A phenylalanine juts from a helix of the acyl carrier protein from Magnetococcaceae, flanked by acidic side chains, with a tryptophan two positions along. This is the site our antibody Fv is modelled against. Every structure here is a prediction, and every verdict on binding is computed from those structures, not measured.

Target sequence: MSATDAAFTAIRETLSEIIANRGETPPEITLETSVRETVVLDSFEWAEFAIAIELKLGADPFDRMRERNADIHRVADIVALFDPA

Starting Fv: VH: DVQLQESGPSLVKPSQTLSLTCSVTGDPSPVANWSWIRKFPGNRLEYMGFVNFFGDPYYNPSLKSRISITRDTSKNQYYLDLNSVTTEDTATYYCANDLLGYWGQGTLVTVSA VL: DIVLTQSPATLSVTPGNSVSLSCRASQSISKQLHWYQQKSHESPRLLIKYASQLFSGIPSRFSGSGSGTDFTLSINSVETEDFGMYFCQQIKTPSPTFGGGTKLEIK

This is the structural model for those sequences.
């Protein structure tokens, strides 16, 4: 499994778990899924996401977002934070 | 320590725009939503809206035609503009970071001719 | 809009006794409910997130329960510092709403 595939899998599963913990059915999550319109997390949920992703992938995605001055709209943009810089 | 401080006019005339600033000191979480809430006379709270850490605003539908919430992350400041105010907009206005679990001190704004 | 109805409007209690405050939602909000406290002349503070999760720094005498439409905030052995207003807030919709509040006062 490629590093990109592993990052996508971790991100998709984590978003799905967070939505499921609300008591909702997670939608299908793809690289094109909007994190601003379709999968909208609250601040506590984004913090939980960051912790879970650091445990799974070794880095806090929002630290990388700030370091790279990345503009995040879709799941693919979060996955790209784990590509080599 | 993170601190929140609302600032702006305490008296606004009807039909004018109410403009408030939330100044943040300390190192707040990068993922927090920044909210504006008001408390009317009689202790009723109304959630006005928020801006998320991506910069997307979300507004109470009852205010959607009159409200704007914006930010300047370089100054650590968050702004509320409420257009076309009436005496019914008299309230204490709070800003809040929803991860901190507490609100700013609040600022009373009176709308009066 | 989701309407939250808090009851009772006022609750009088002698310090040391326990109380329960009710919040009822007009439709199911799962566990997407927060509880806030506002003491006189102070800013509101978060007590309970997601119906039952005690927020950091809040005394363990506070607890929350419920899911769906019926929610309860419990204060075990009320202390004098606990008097004030208590609000529930639903966070299921992008426009969260508050209940009308319960005033907790000394008996």
């Amino acid at each position: 499994m490629s590093a990109t595939d592993a990052a996508f899998t971790a991100i998709r599963e984590t978003l799905s778990e967070i939505i499921a913990n609300r008591g909702e059915t997670p939608p299908e999550i793809t690289l094109e899924t909007s994190v601003r319109e379709t999968v909208v997390l609250d601040s506590f949920e984004w913090a939980e996401f960051a912790i879970a992703i650091e445990l799974k992938l070794g880095a806090d995605p929002f630290d990388r977002m700030r370091e790279r001055n990345a503009d995040i709209h879709r799941v693919a943009d979060i996955v790209a934070l784990f590509d080599p810089a | 320590d993170v601190q929140l401080q609302e600032s702006g006019p305490s008296l606004v005339k009807p039909s004018q725009t109410l403009s408030l600033t939330c100044s943040v000191t300390g190192d707040p979480s990068p993922v927090a939503n920044w909210s504006w809430i008001r408390k009317f006379p009689g202790n009723r709270l109304e959630y006005m809206g928020f801006v998320n850490f991506f910069g997307d605003p979300y507004y109470n539908p009852s205010l959607k035609s009159r409200i704007s919430i914006t930010r300047d992350t370089s100054k650590n400041q968050y702004y509320l503009d409420l257009n076309s105010v009436t005496t019914e907009d008299t309230a204490t206005y709070y800003c809040a970071n929803d991860l901190l679990g507490y609100w700013g001190q609040g600022t009373l704004v009176t709308v009066s001719a | 809009d989701i309407v939250l109805t808090q009851s009772p409007a006022t609750l009088s209690v002698t310090p040391g006794n326990s109380v329960s405050l009710s919040c009822r939602a007009s439709q199911s909000i799962s566990k997407q409910l927060h509880w806030y406290q506002q003491k006189s002349h102070e800013s509101p503070r978060l007590l309970i997130k997601y119906a039952s999760q005690l927020f950091s720094g809040i005394p363990s005498r506070f607890s929350g329960s419920g899911s769906g439409t019926d929610f309860t905030l419990s204060i075990n052995s009320v202390e004098t510092e606990d008097f004030g207003m208590y609000f529930c807030q639903q966070i299921k919709t992008p426009s969260p709403t508050f209940g009308g509040g319960t005033k907790l006062e000394i008996k």

H: and L: mark heavy- and light-chain residues, numbered sequentially along each chain, and target residues have no prefix. That phenylalanine is Phe44, which the light chain meets, while the heavy chain covers Trp46, Phe62 and Arg36. Each mutant is compared with the baseline, the best design so far.

## Mutant 1: CDR-H1, H3 and L1

Q: What does H:Pro30→Glu + H:Asp98→Met + L:Ser30→Asp do?

A: It scores far below the baseline and cannot be placed reliably. Originally, H:Pro30 rests against Arg66, H:Asp98 hydrogen-bonds to Ser43, and L:Ser30 bonds to the Arg22 backbone. Acids near arginines sound attractive, but may not repay the loss of proline's rigidity and those polar contacts.

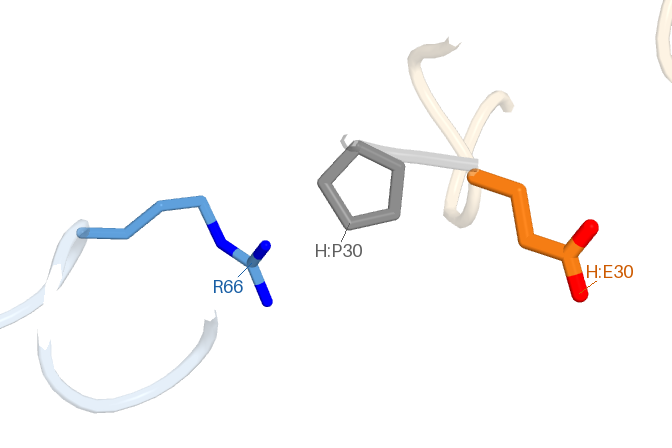
H:Pro30→Glu near Arg66, overlaid on the baseline pose, with the old side chain gray, the new one orange and target residues blue. Throughout, dashed lines are the polar contacts of just the one model drawn; only those that persist from model to model count as bonds in the text.

## Mutant 2: Around Phe44

Q: How does H:Leu99→Phe + L:Tyr50→Asn fare?

A: Predicted affinity is much lower, with no dependable pose. H:Leu99 lies against Ser43 and Phe44, where a ring may be too bulky. L:Tyr50 both touches Phe44 and hydrogen-bonds to Asp42, a double job that short asparagine is unlikely to manage.

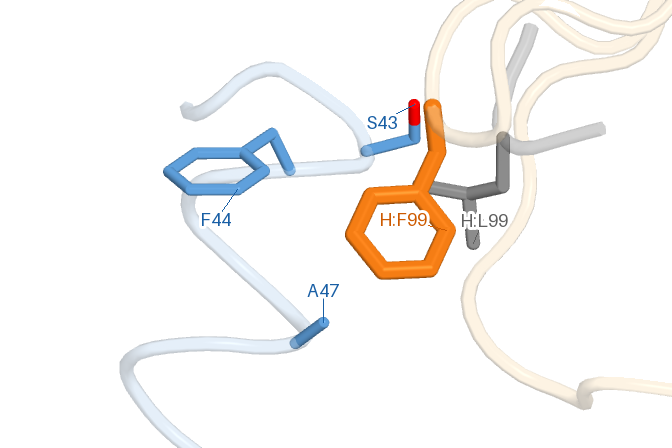
H:Leu99→Phe beside Ser43, Phe44 and Ala47.

## Mutant 3: Two acids and a ring

Q: What about H:Asp56→Pro + H:Asp98→Asn + L:Tyr50→His?

A: This mutant is predicted to bind far worse, and its placement is uncertain. Proline cannot reproduce the salt bridge from H:Asp56 to Arg36. The subtler swaps may also disturb the hydrogen bonds to Ser43 and Asp42, so the blame cannot be divided.

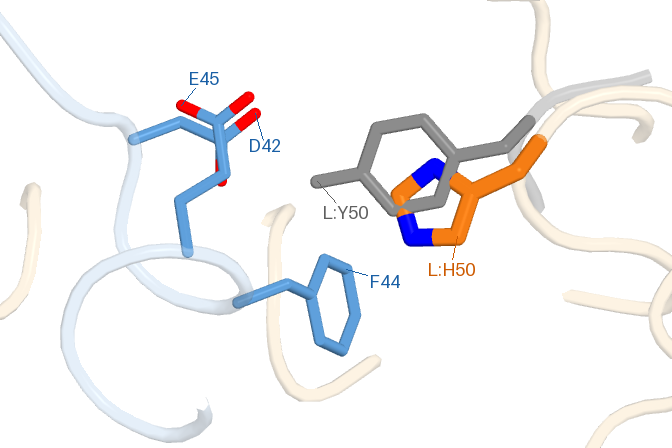
L:Tyr50→His near Asp42, Phe44 and Glu45, overlaid on the baseline pose.

## Mutant 4: Heavy-chain loops

Q: Where does H:Phe53→Leu + H:Asp56→Asn + H:Asp98→Tyr land?

A: Far below the baseline, without a trustworthy structure. Leucine shrinks the side chain against Phe62 and Met65, asparagine removes the charge facing Arg36, and tyrosine puts bulk beside Ser43. Any of these could contribute.

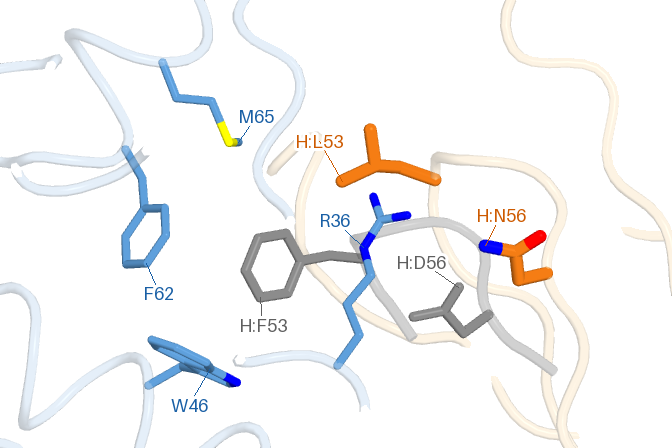
H:Phe53→Leu and H:Asp56→Asn with Arg36, Trp46, Phe62 and Met65, overlaid on the baseline pose.

## Mutant 5: Adding charges

Q: What happens with H:Asn33→Asp + L:Gln32→Arg + L:Gln53→Glu?

A: Predicted affinity is about the same, so the baseline stays. L:Gln32 only grazes Arg22, whereas arginine forms salt bridges with Asp42 and Glu45 but brings its positive charge near Arg22. H:Asp33 still touches Ser43 without asparagine's hydrogen bonds, and L:53 stays clear of the target. Gains and losses plausibly cancel.

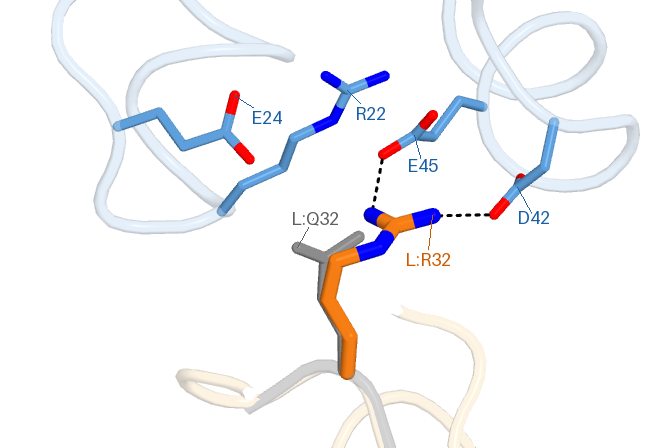
L:Gln32→Arg among Arg22, Glu24, Asp42 and Glu45.

## Mutant 6: CDR-H1, H3 and L3

Q: How does H:Val31→Thr + H:Leu99→Pro + L:Pro94→Tyr compare?

A: It scores above the baseline, and all three swaps carry forward. Threonine is valine's size with a hydroxyl added in place of a methyl: it stays against Trp46 and Phe62 and gains a hydrogen bond to the Ser43 backbone. H:Pro99 still touches Ser43 and Phe44, and L:Tyr94 reaches Val40, which proline did not. Together these seem to outweigh lost contacts, including H:Asn33's backbone bond to Ser43 and L:Phe55's touch on Phe44.

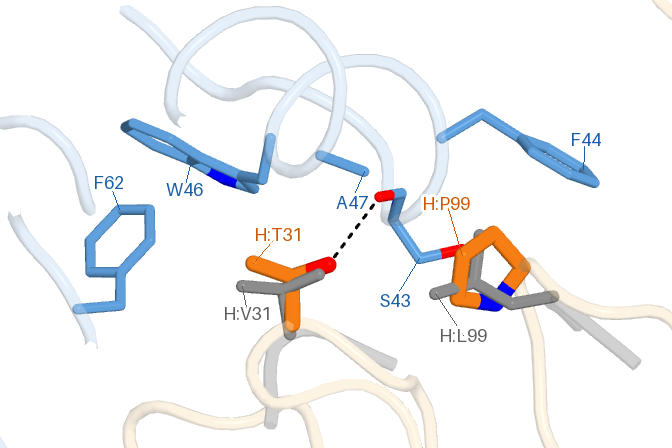
H:Val31→Thr and H:Leu99→Pro with Ser43, Phe44, Trp46, Ala47 and Phe62.

## Mutant 7: Close relatives

Q: What comes of H:Thr31→Ser + H:Asp56→Glu + L:Tyr50→Phe?

A: Predicted affinity falls sharply, and no convincing pose emerges. Serine lacks threonine's methyl near Trp46 and Phe62, glutamate lengthens the arm reaching Arg36, and phenylalanine lacks the hydroxyl for Asp42. Even conservative swaps can evidently be costly in combination.

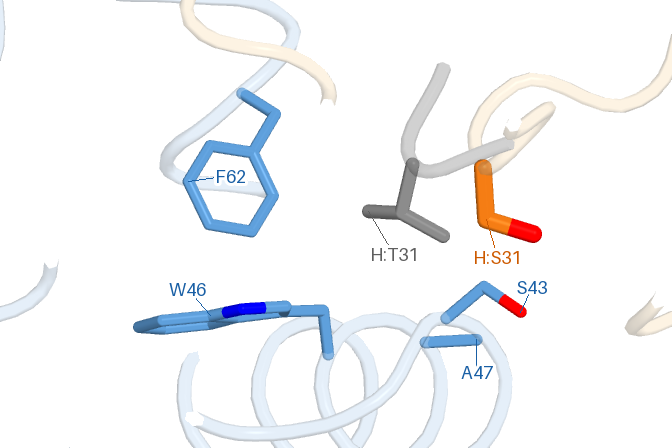
H:Thr31→Ser near Ser43, Trp46, Ala47 and Phe62, overlaid on the baseline pose.

## Mutant 8: CDR-H2 and L3

Q: What is the effect of H:Phe53→Leu + L:Ser95→Pro?

A: The pair scores far below the baseline. Leucine keeps Trp46 and Phe62 but lets go of Met65, while H:Phe54 picks up Phe62 and Met65, and H:Thr31 gains Ala47. L:95 does not engage the target in either form, yet its neighbor L:Tyr94 loses Val40. Proline may be reshaping that loop, though the pair does not isolate it.

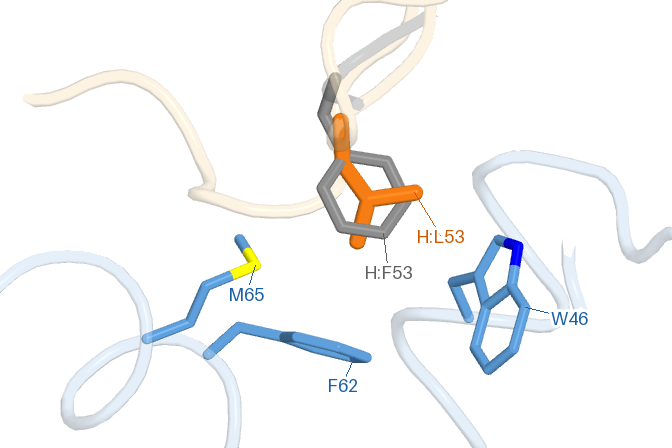
H:Phe53→Leu against Trp46, Phe62 and Met65.

## Mutant 9: Facing Ser43, Arg36 and Val40

Q: How does H:Asn33→Arg + H:Asp56→Thr + L:Tyr94→Val do?

A: It is predicted to bind much worse, with an unreliable pose. Arginine may crowd the spot where H:Asn33 meets Ser43. Threonine cannot form the Arg36 salt bridge, and valine may fall short of Val40.

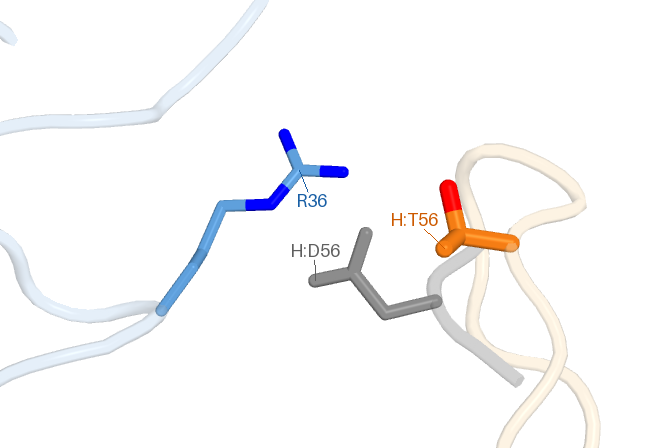
H:Asp56→Thr near Arg36, overlaid on the baseline pose.

## Mutant 10: Hydroxyls on and off

Q: And H:Thr31→Ala + H:Phe54→Tyr + L:Ser30→Ile?

A: This scores far lower, leaving the binding mode unclear. Alanine and isoleucine remove hydroxyls at positions that bond to the backbones of Ser43 and Arg22, respectively. H:Phe54 nestles among Val35, Arg36, Trp46 and Ile72, a largely nonpolar pocket that may not welcome an added hydroxyl.

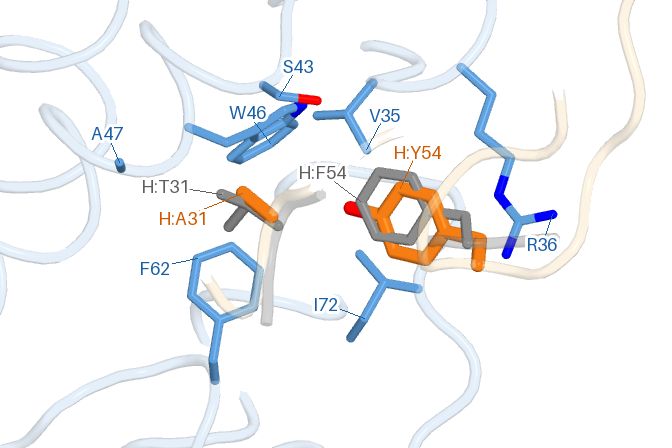
H:Phe54→Tyr and H:Thr31→Ala with Val35, Arg36, Ser43, Trp46, Ala47, Phe62 and Ile72.

## Mutant 11: CDR-H2, H3 and L2

Q: What does H:Phe53→Leu + H:Leu100→Ser + L:Gln53→Glu give?

A: Predicted affinity is higher, and this becomes the baseline. H:Leu53 again holds Trp46 and Phe62, leaving Met65 to H:Phe54. H:Ser100 gives up leucine's faint touch on Phe44, H:Asp98 now meets that ring, and L:Glu53 makes no lasting contact. These shifts do not clearly explain the gain, but they show that H:Leu53 is acceptable and add to the suspicion on proline in mutant 8.

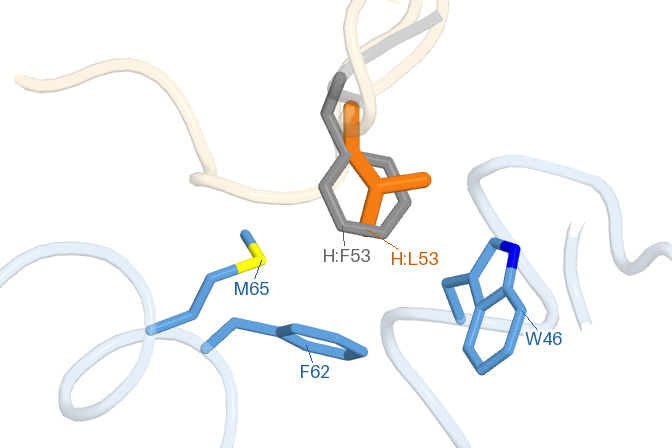
H:Phe53→Leu beside Trp46, Phe62 and Met65.

## Mutant 12: Two aromatic positions

Q: What follows from H:Phe54→Val + L:Tyr94→His?

A: The mutant is predicted to bind far worse, with no settled position on the target. H:Phe54 now spans Val35, Arg36, Trp46, Phe62, Met65 and Ile72, a space valine probably cannot fill. Histidine also offers Val40 a smaller, more polar ring.

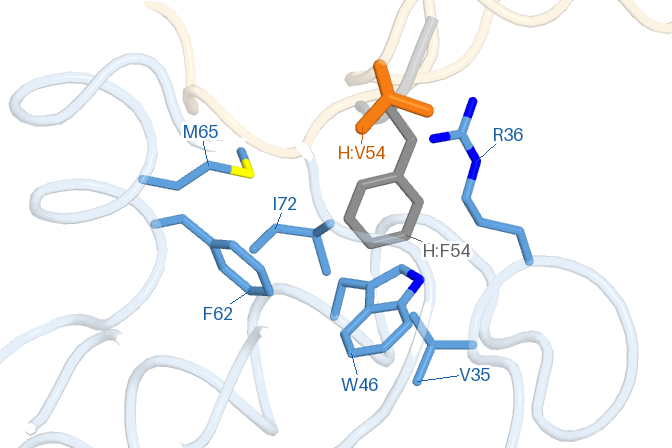
H:Phe54→Val among Val35, Arg36, Trp46, Phe62, Met65 and Ile72, overlaid on the baseline pose.

## Mutant 13: CDR-H1 and H2

Q: How about H:Asn33→His + H:Leu53→Gln + H:Tyr58→Glu?

A: It scores well below the baseline, a large drop. Histidine adds Asp42 to the Ser43 contact, but polar glutamine keeps only Trp46 and loses Phe62. Glutamate abandons tyrosine's light touch on Arg36. H:Thr31's hydrogen bond and L:Tyr94's Val40 contact also vanish, suggesting a wider loosening.

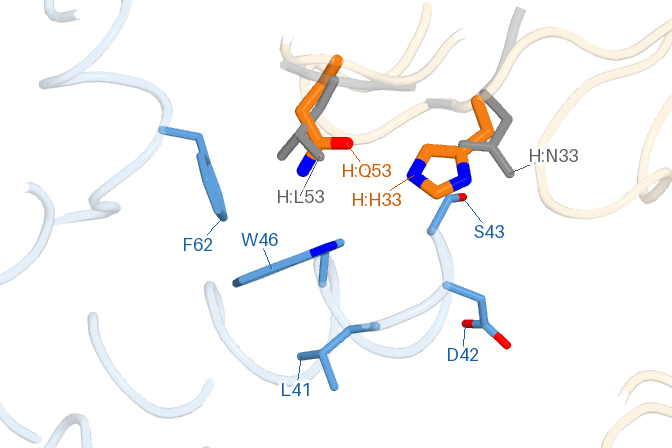
H:Asn33→His and H:Leu53→Gln with Leu41, Asp42, Ser43, Trp46 and Phe62.

## Mutant 14: CDR-L1 and L3

Q: What do we get from L:Ile29→Val + L:Pro96→Tyr?

A: The pair is predicted to bind better, and both swaps join the baseline. Neither original residue engages the target. Valine remains out of contact, tyrosine just brushes Asp42, and H:Asp98 loses Phe44. The contacts do not account for the improvement, which may come from the shape of the loops.

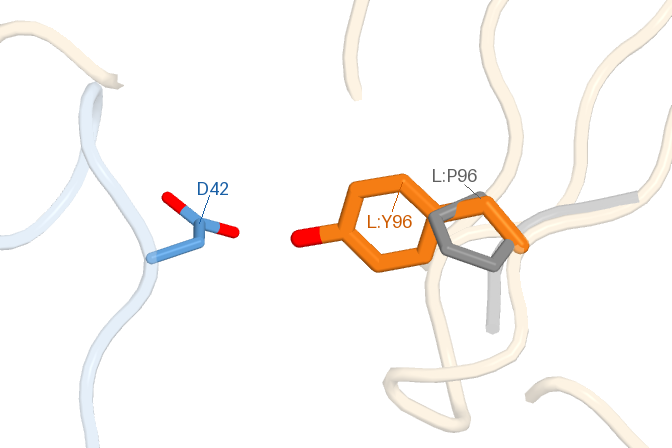
L:Pro96→Tyr near Asp42.

## Mutant 15: Near Asp42

Q: How does H:Asp98→Leu + L:Gln32→Glu + L:Tyr50→Gly turn out?

A: Predicted affinity is far lower. Glycine forfeits tyrosine's hold on Asp42 and Phe44. Glutamate loses glutamine's slight contacts with Arg22, Asp42 and Glu45, perhaps repelled by the acids, while H:98 skims Ser43 as before. H:Pro28 gains a backbone bond to Arg66, but H:Thr31's hydrogen bond, L:Leu46's Phe44 contact and L:Lys92's salt bridge to Glu24 all disappear.

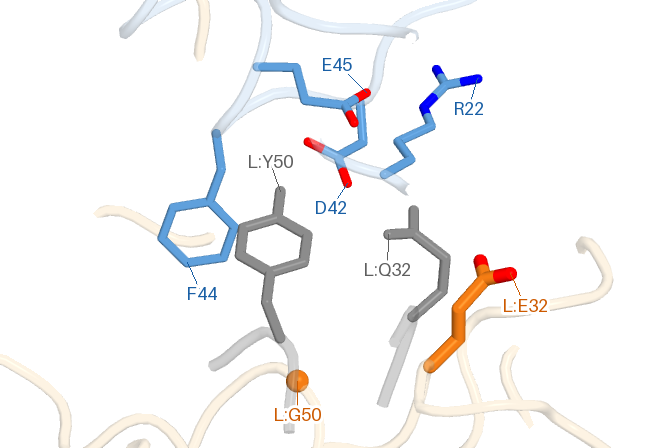
L:Tyr50→Gly and L:Gln32→Glu with Arg22, Asp42, Phe44 and Glu45.

## Mutant 16: H:53 with L:32

Q: What does H:Leu53→Phe + L:Gln32→Arg do here?

A: It scores below the baseline. Phenylalanine regains Met65, but H:Phe54 loses Phe62 and H:Thr31 loses Ala47. Arginine again bridges to Asp42 and Glu45 while sitting close to Arg22, and the L:Lys92 salt bridge to Glu24 breaks. The new contacts apparently cost more than they bring.

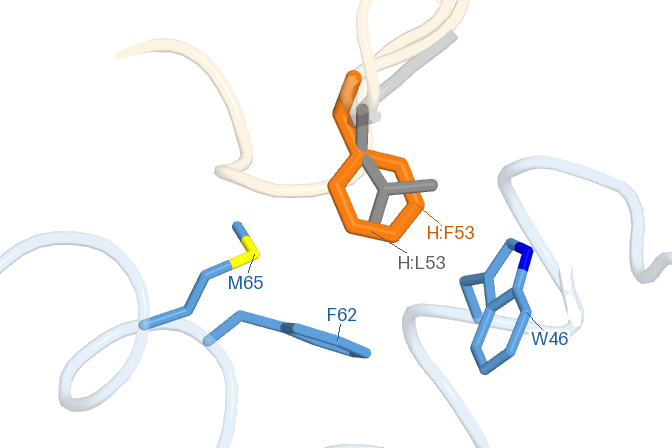
H:Leu53→Phe against Trp46, Phe62 and Met65.

## Mutant 17: H:53 with L:50

Q: And what about H:Leu53→Phe + L:Tyr50→Leu?

A: This pair is predicted to bind far worse. The phenylalanine makes the same trade as in mutant 16. Leucine retains neither the Asp42 hydrogen bond nor the Phe44 contact, and L:Tyr94 slips off Val40. The steeper fall points toward the missing tyrosine.

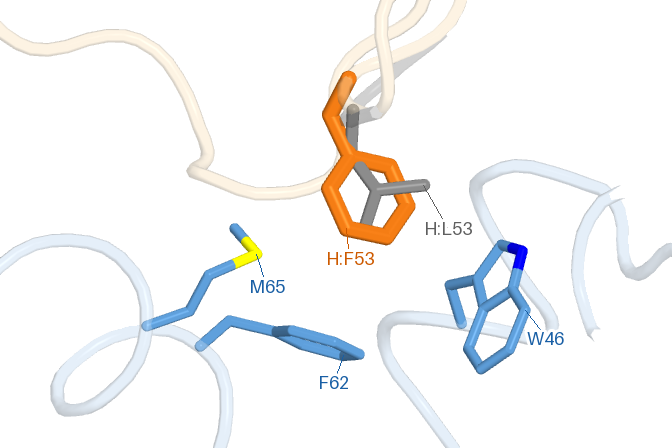
H:Leu53→Phe with Trp46, Phe62 and Met65.

## Mutant 18: Heavy loops and light framework

Q: Where does H:Thr31→Met + H:Phe54→Asp + L:Lys49→Trp end up?

A: Far below the baseline, with no credible pose. Methionine cannot supply threonine's hydroxyl to the Ser43 backbone, and aspartate puts a charge into H:Phe54's greasy pocket. Tryptophan may be too broad for the place where L:Lys49 lies along Phe44.

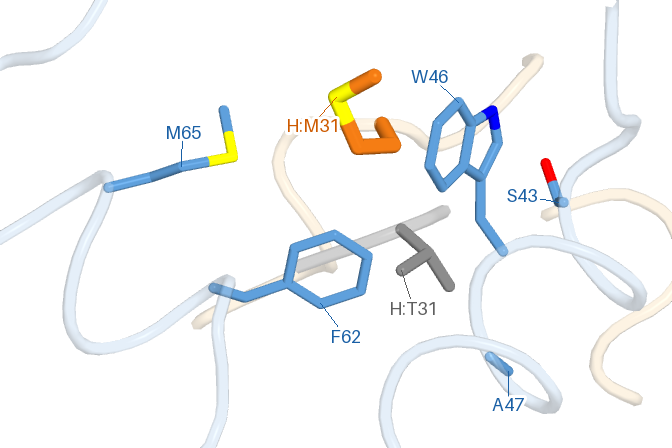
H:Thr31→Met near Ser43, Trp46, Ala47, Phe62 and Met65.

## What the predictions favor

The best design is mutant 14, which scores far above the start and has a confidently modelled interface. It carries H:Val31→Thr + H:Phe53→Leu + H:Leu99→Pro + H:Leu100→Ser + L:Ile29→Val + L:Gln53→Glu + L:Pro94→Tyr + L:Pro96→Tyr.

Its sequence: VH: DVQLQESGPSLVKPSQTLSLTCSVTGDPSPTANWSWIRKFPGNRLEYMGFVNLFGDPYYNPSLKSRISITRDTSKNQYYLDLNSVTTEDTATYYCANDPSGYWGQGTLVTVSA VL: DIVLTQSPATLSVTPGNSVSLSCRASQSVSKQLHWYQQKSHESPRLLIKYASELFSGIPSRFSGSGSGTDFTLSINSVETEDFGMYFCQQIKTYSYTFGGGTKLEIK

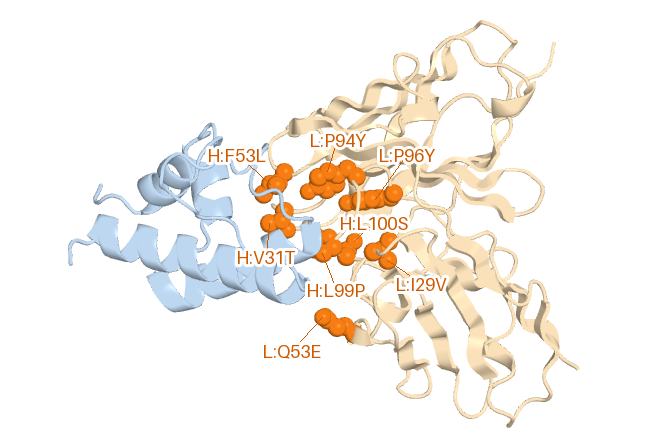
The whole final complex, with the target pale blue, the binder pale orange and side chains that differ from the start as orange spheres.

No swap is tested alone, so these preferences are inferences. Around Trp46 and Phe62, the predictions favor snug nonpolar contact: phenylalanine at H:54, leucine beside it at H:53, and threonine at H:31, whose hydroxyl reaches the Ser43 backbone.

Phe44 suits an enclosure, built from H:Pro99, L:His34, L:Leu46, L:Lys49, L:Tyr50 and L:Phe55. At L:50, tyrosine supplies both a ring for Phe44 and a hydroxyl for Asp42. Around the edges, the favored partners are aspartate at H:56 for Arg36, lysine at L:92 for Glu24, and tyrosine at L:94 for Val40.

The predictions argue against replacing H:Phe54, H:Asp56, H:Asp98 or L:Tyr50, since every mutant that does so scores far lower. They also discourage bulk at H:33, a polar side chain at H:53 and proline at L:95. Added charge at L:32 brings no predicted gain, probably because Arg22 sits so near Asp42 and Glu45 that either sign meets a like charge.